User: How does this 66-residue minibinder sit on its target, DNA polymerase III subunit delta from Gemmiger?

Target: MTADMIQQLGTVTLDADTFEMVELVVSGRIEQAQKRLKTLLELQNDPIMITGALIGNYLDLYRVLQGRRSRRSLADVAKDFGYGGKWSYRLGKTEKTASRFKRHQLEQCLCILQKLDLDLKGSKLDADLLMQKALCELALAGRSSC

Starting design: SSEKLRKILKKALKAIEDLDPDRLRKLAKEARKEADDVKDDPDKSHQYKLAAEFLEEAAEKLAESQ

Expert: Every structure and binding outcome here is a computer prediction, not a measurement. The binder presents its first and third helices. On the first, Leu5, Leu9, Leu13 and Ile16 follow the target helix running through Leu129, Cys136 and Leu140, while Arg6 pairs with target Asp128. The binder's third helix adds Gln47, Phe54, Ala58 and Leu62, and its loop residue Leu19 meets target Arg143.

User: In the first round, which way, if any, does Leu9Asn+Gln47Val+Phe54Val move binding?

Expert: Sharply downward, in the prediction. Beforehand, binder Leu9 lies against target Gln132 and Lys133, Gln47 against target Leu125 and Leu129, and Phe54 against target Lys133, Cys136 and Glu137. The variant cannot be placed reliably. Losing nonpolar bulk at 9 and 54 is a plausible cause, but no substitution is isolated.

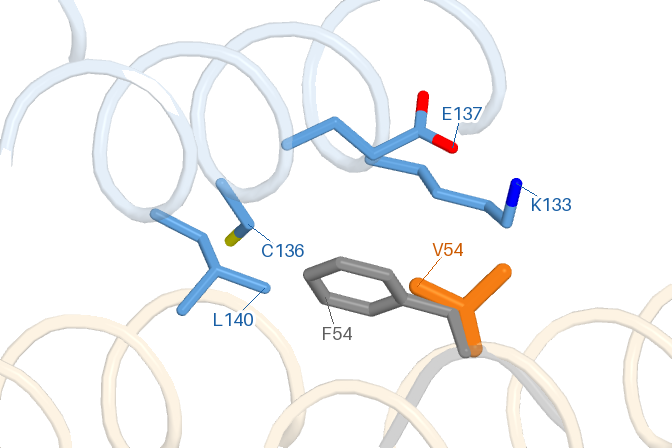
Phe54Val overlaid on the earlier pose near target Lys133, Cys136 and Glu137, with the old side chain gray, the new one orange and target residues blue. The close-ups each come from a single predicted structure, whose polar contacts are dashed; some don't hold up in repeat predictions, and the text doesn't count them.

User: Summarise what Leu9Met does to binding.

Expert: Predicted binding is enhanced, and this becomes the incumbent, the design that later substitutions build on. Like leucine, methionine rests against target Gln132 and Lys133, and its flexible, unbranched chain may fit their aliphatic portions better. A close approach of like charges, binder Glu17 and target Glu31, also disappears.

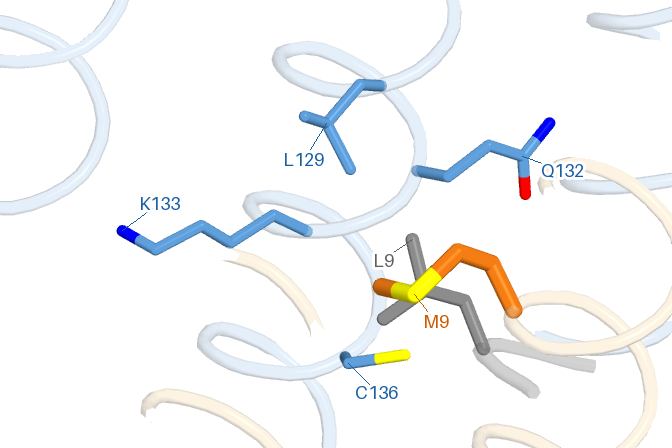
Leu9Met beside target Leu129, Gln132, Lys133 and Cys136.

User: Does Lys14Ala+Leu50Lys+Phe54Tyr hurt binding?

Expert: Yes, it is predicted to hurt badly. In the incumbent, Lys14 grazes target Glu31, Leu50 leans on target Leu125, and Phe54 covers the patch around target Cys136. No dependable pose emerges for the variant. Tyrosine's hydroxyl may be hard to accommodate, or the new lysine may repel target Lys133, but the effects cannot be separated.

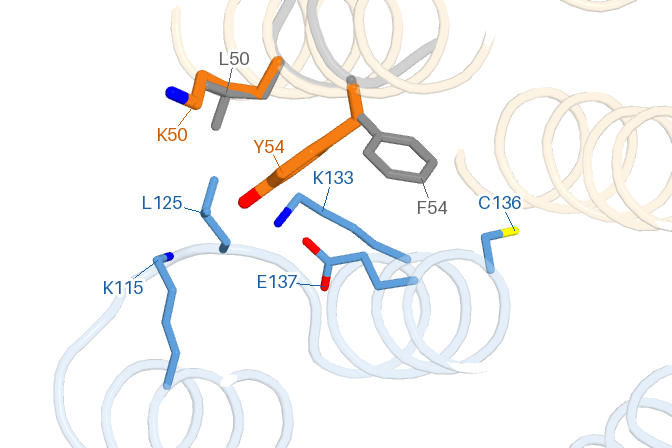
Phe54Tyr and Leu50Lys overlaid on the earlier pose near target Leu125, Lys133, Cys136 and Glu137.

User: Is Gln47Asn an improvement over the incumbent?

Expert: No, its computed binding is on par, so Gln47 stays. The glutamine touches target Leu125, Asp126 and Leu129 and hydrogen-bonds to the Asp126 backbone. The shorter asparagine reaches only Leu129, while binder Glu17 gains contact with target Glu31. That hydrogen bond therefore seems dispensable.

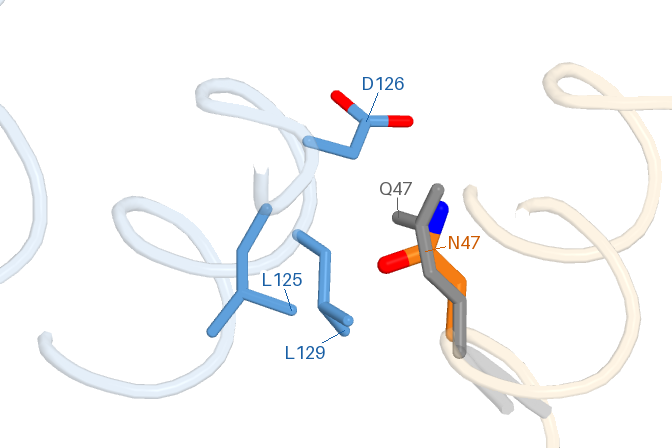
Gln47Asn beside target Leu125, Asp126 and Leu129.

User: In what direction, if any, does Ser2Gln move binding?

Expert: Steeply downward, as modelled. Binder Ser2 only brushes target Asp126, and glutamine finds no lasting contact. Elsewhere, binder Gln47 lets go of target Asp126 and binder Ile16 of target Ala139, although gains include a salt bridge from binder Arg6 to Asp126. These shifts do not clearly explain so large a drop.

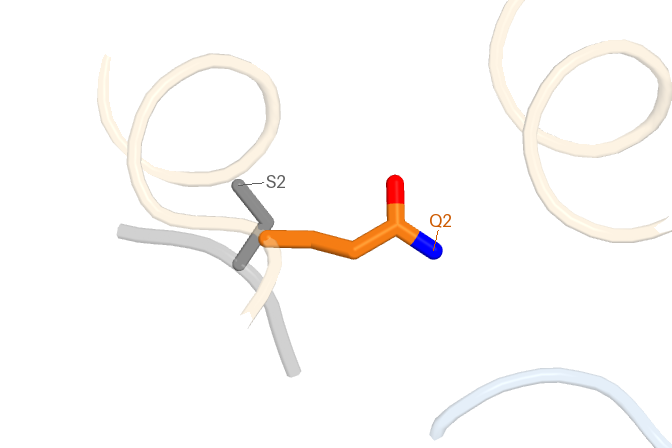
Ser2Gln, with no target residue near enough to draw.

User: What is the binding consequence of Ser1Tyr?

Expert: Greatly reduced binding is predicted. Binder Ser1 hydrogen-bonds to target Asp126, whereas tyrosine settles on nothing. Binder Gln47 also loses Asp126, and binder Lys10 loses target Gln34. With the previous round, this suggests that small polar residues suit the binder's tip, perhaps because serine is also good at starting a helix.

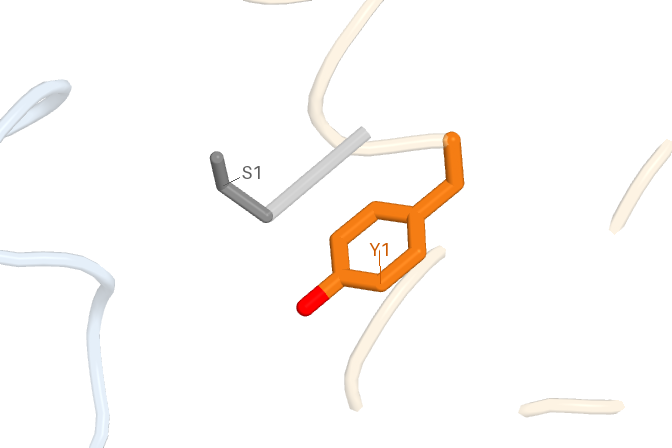
Ser1Tyr, with the old binder overlaid on the new pose and no target residue near enough to draw.

User: Does binding suffer with Arg6Lys+Leu13Met+Phe54Asn?

Expert: Yes, modelled binding suffers severely. Binder Arg6 normally forms a salt bridge with target Asp128, and binder Leu13 nestles among target Ile30, Glu31, Gln34 and Cys136. The variant has no trustworthy placement. Trading the Phe54 ring for a small amide is the most drastic change chemically, though the other substitutions may contribute.

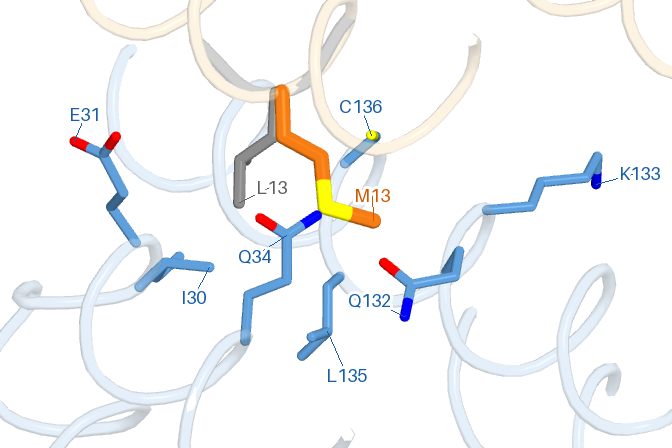
Leu13Met overlaid on the earlier pose near target Ile30, Glu31, Gln34 and Cys136.

User: Does Leu50Glu improve on the incumbent?

Expert: Yes, it is a predicted improvement, and it joins Met9 in the incumbent. Both side chains lie against target Leu125, and binder Arg6 gains a salt bridge with target Glu42. Glutamate may suit the positive charge of nearby target Lys133, but no salt bridge between them appears, so that remains an inference.

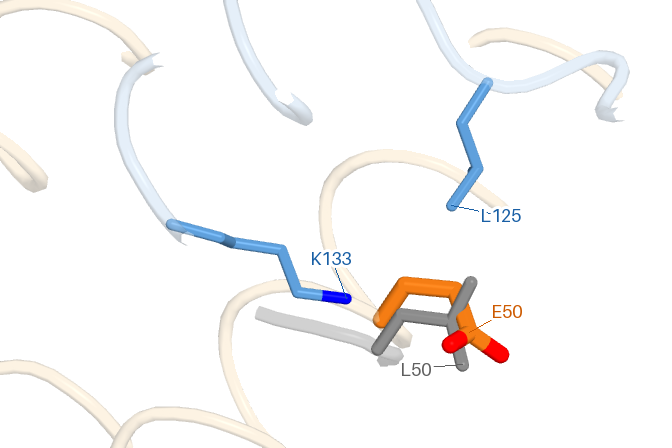
Leu50Glu beside target Leu125 and Lys133.

User: Which way, if at all, does Asp43Asn shift binding?

Expert: Downward, by the prediction. Binder Asp43 has no persistent target contact here, and asparagine merely skims target Lys124. Since the two are similar in shape, the likely cost is losing a negative charge that attracts the lysine from a distance.

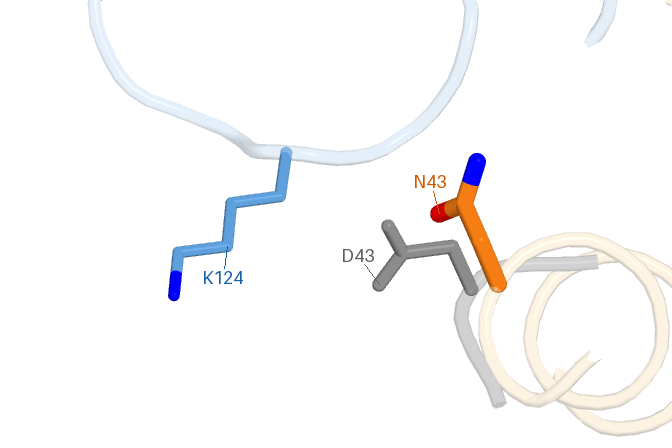
Asp43Asn beside target Lys124.

User: Sum up the effect of Glu17Lys on binding.

Expert: Expected binding is essentially unaltered, so Glu17 remains. The glutamate sits near the like charge of target Glu31, while lysine touches that residue and forms a salt bridge with it. The contacts would suggest a gain, but ion pairs in water often yield little once desolvation and lost mobility are paid for, which may apply here.

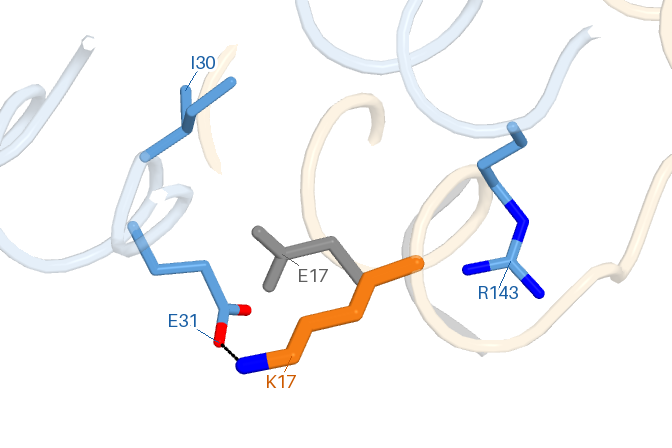
Glu17Lys beside target Ile30, Glu31 and Arg143.

User: Does Leu13Thr+Ile16Val+Ala51Leu hurt binding?

Expert: No, it is predicted to help, and all three enter the incumbent. Binder Thr13 keeps leucine's contacts with target Ile30, Glu31 and Gln34, gives up Cys136, and adds a hydrogen bond to Gln34. Binder Val16 retains target Cys136 and Leu140 while exchanging Ala139 for Ile30. Binder Ala51 just reaches target Leu129, but Leu51 has no stable target contact.

Elsewhere, binder Arg6 trades target Glu42 for Asp126 and Leu129, and binder Glu17 meets target Arg29. The smaller residues at 13 and 16 may let the helix seat better, though the credit belongs to the set.

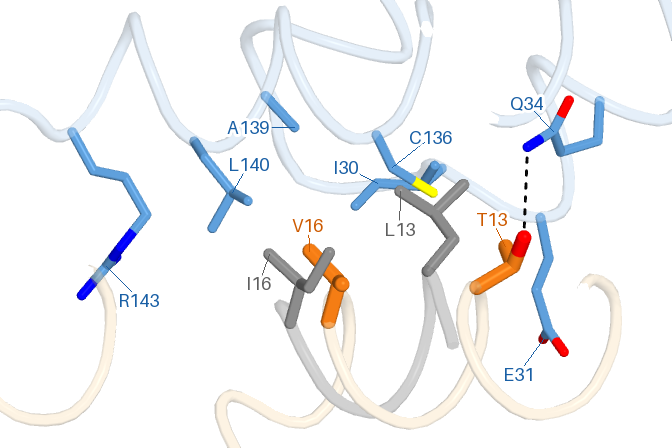
Leu13Thr and Ile16Val beside target Ile30, Glu31, Gln34, Cys136 and Leu140.

User: Is Leu19Ile an advance on that incumbent?

Expert: No, predicted binding is level, and Leu19 is kept. Either isomer rests against target Arg143, presumably along its aliphatic stem, so this loop position seems indifferent to where the side chain branches.

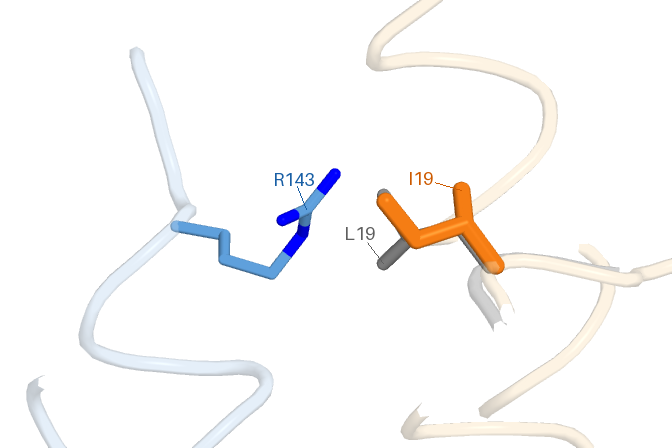
Leu19Ile beside target Arg143.

User: Where, if anywhere, does Met9Phe+Lys14Met+Glu17Asp take binding?

Expert: Far downward, as computed. Binder Met9 spans target Leu129, Gln132 and Lys133, but the rigid phenylalanine misses Gln132. Binder Met14 touches target Glu31 as lysine does. Binder Asp17 keeps the hydrogen bonds to the backbone of target Ile30 and Glu31, but leans on Ile30 instead of Arg29. Meanwhile, binder Thr13 loses target Gln34 and binder Val16 loses target Ile30. Together, the substitutions may nudge the first helix out of its seat.

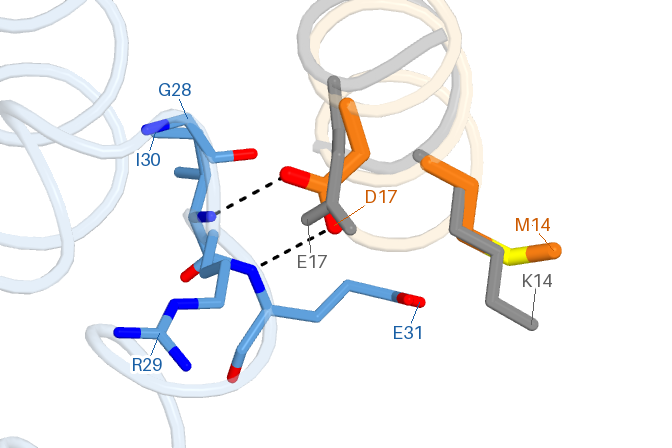
Glu17Asp and Lys14Met beside target Gly28, Arg29, Ile30 and Glu31.

User: Summarise how Arg6Gln affects binding.

Expert: Modelled binding is about the same, and Arg6 stays. Arginine forms salt bridges with target Asp126 and Asp128 and touches Leu129. Glutamine instead hydrogen-bonds to target Asp128 and Gln132, while binder Ser1 picks up Asp126. Neutral hydrogen bonds can apparently stand in for the charge.

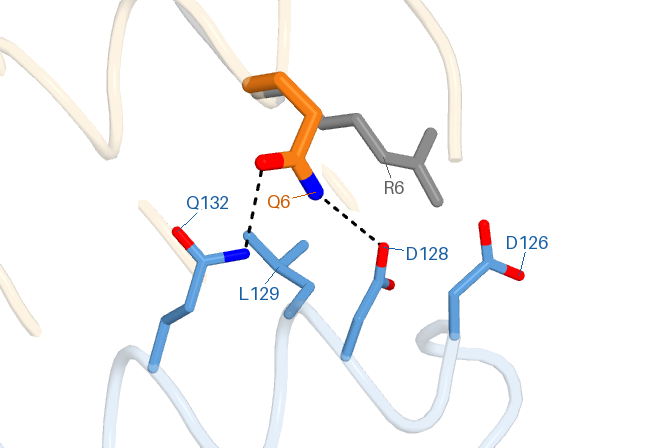
Arg6Gln beside target Asp126, Asp128, Leu129 and Gln132.

User: Is binding harmed by Leu19Phe+Glu50Phe+Phe54Asn?

Expert: Yes, heavily, according to the prediction. In the incumbent, Leu19 meets target Arg143, Glu50 lightly touches target Leu125, and Phe54 lies across target Lys133, Cys136 and Glu137. The variant finds no convincing pose. That happens in every round replacing Phe54, which implicates the ring, although it is never changed alone.

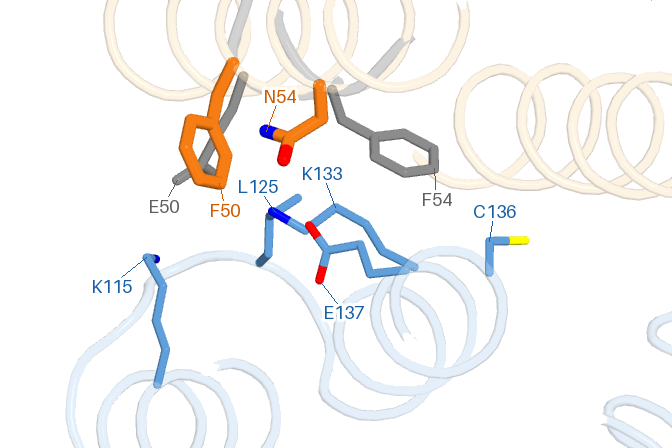
Phe54Asn and Glu50Phe overlaid on the earlier pose near target Leu125, Lys133, Cys136 and Glu137.

User: Is Arg6Trp+Thr13Ser+Lys14Asn better than the incumbent?

Expert: No, it is a large predicted step backward. Binder Trp6 lies against target Lys38, Asp128 and Gln132 without arginine's salt bridges. Binder Ser13 keeps target Ile30 and Glu31 but loses Gln34, and position 14 goes from touching Glu31 to hydrogen-bonding with it. Binder Leu5 and Met9 both leave target Leu129, and Met9 also leaves Lys133. The new contacts probably fail to repay that lost packing.

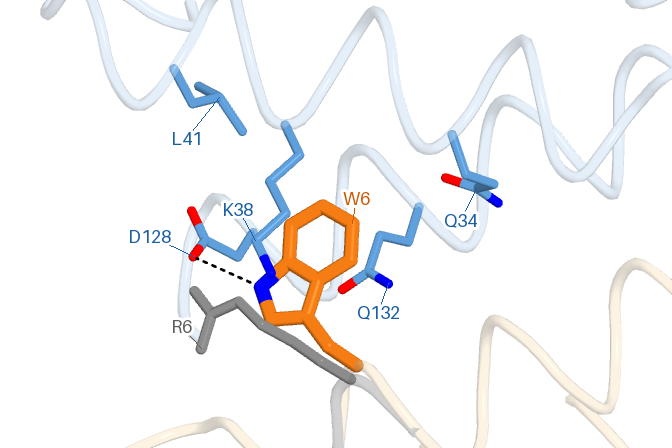
Arg6Trp near target Lys38, Asp128 and Gln132, with the old binder overlaid on the new pose.

User: Which design comes out best overall?

Expert: The one carrying Leu9Met+Leu13Thr+Ile16Val+Leu50Glu+Ala51Leu. It is predicted to bind far better than the start, with a confidently modelled interface.

Its sequence: SSEKLRKIMKKATKAVEDLDPDRLRKLAKEARKEADDVKDDPDKSHQYKELAEFLEEAAEKLAESQ

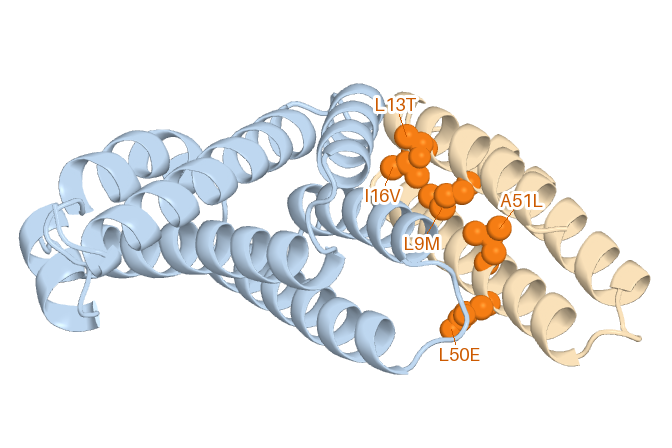
The whole final complex, with the target pale blue, the binder pale orange and side chains that differ from the start as orange spheres.

User: What does this target want from a binder?

Expert: The predictions favor a nonpolar strip along the target helix from Leu129 to Leu140, supplied by binder Leu5, flexible Met9, compact Val16, aromatic Phe54 and Leu62. Leucine or isoleucine at 19 extends it to target Arg143.

Around that strip they favor polar residues: arginine or glutamine at 6 facing target Asp128, aspartate at 43 to pair with target Lys124, and glutamate over leucine at 50. Threonine at 13, bonding to target Gln34, does well in company with binder Val16 and Leu51. Positions 17 and 47 allow some latitude, accepting lysine and asparagine respectively.

They argue against larger residues in place of binder Ser1 or Ser2, and against neutralizing Asp43. More tentatively, since the evidence comes from combined substitutions, they disfavor replacing Phe54, even with tyrosine, and putting bulky aromatic rings at 6 or 9.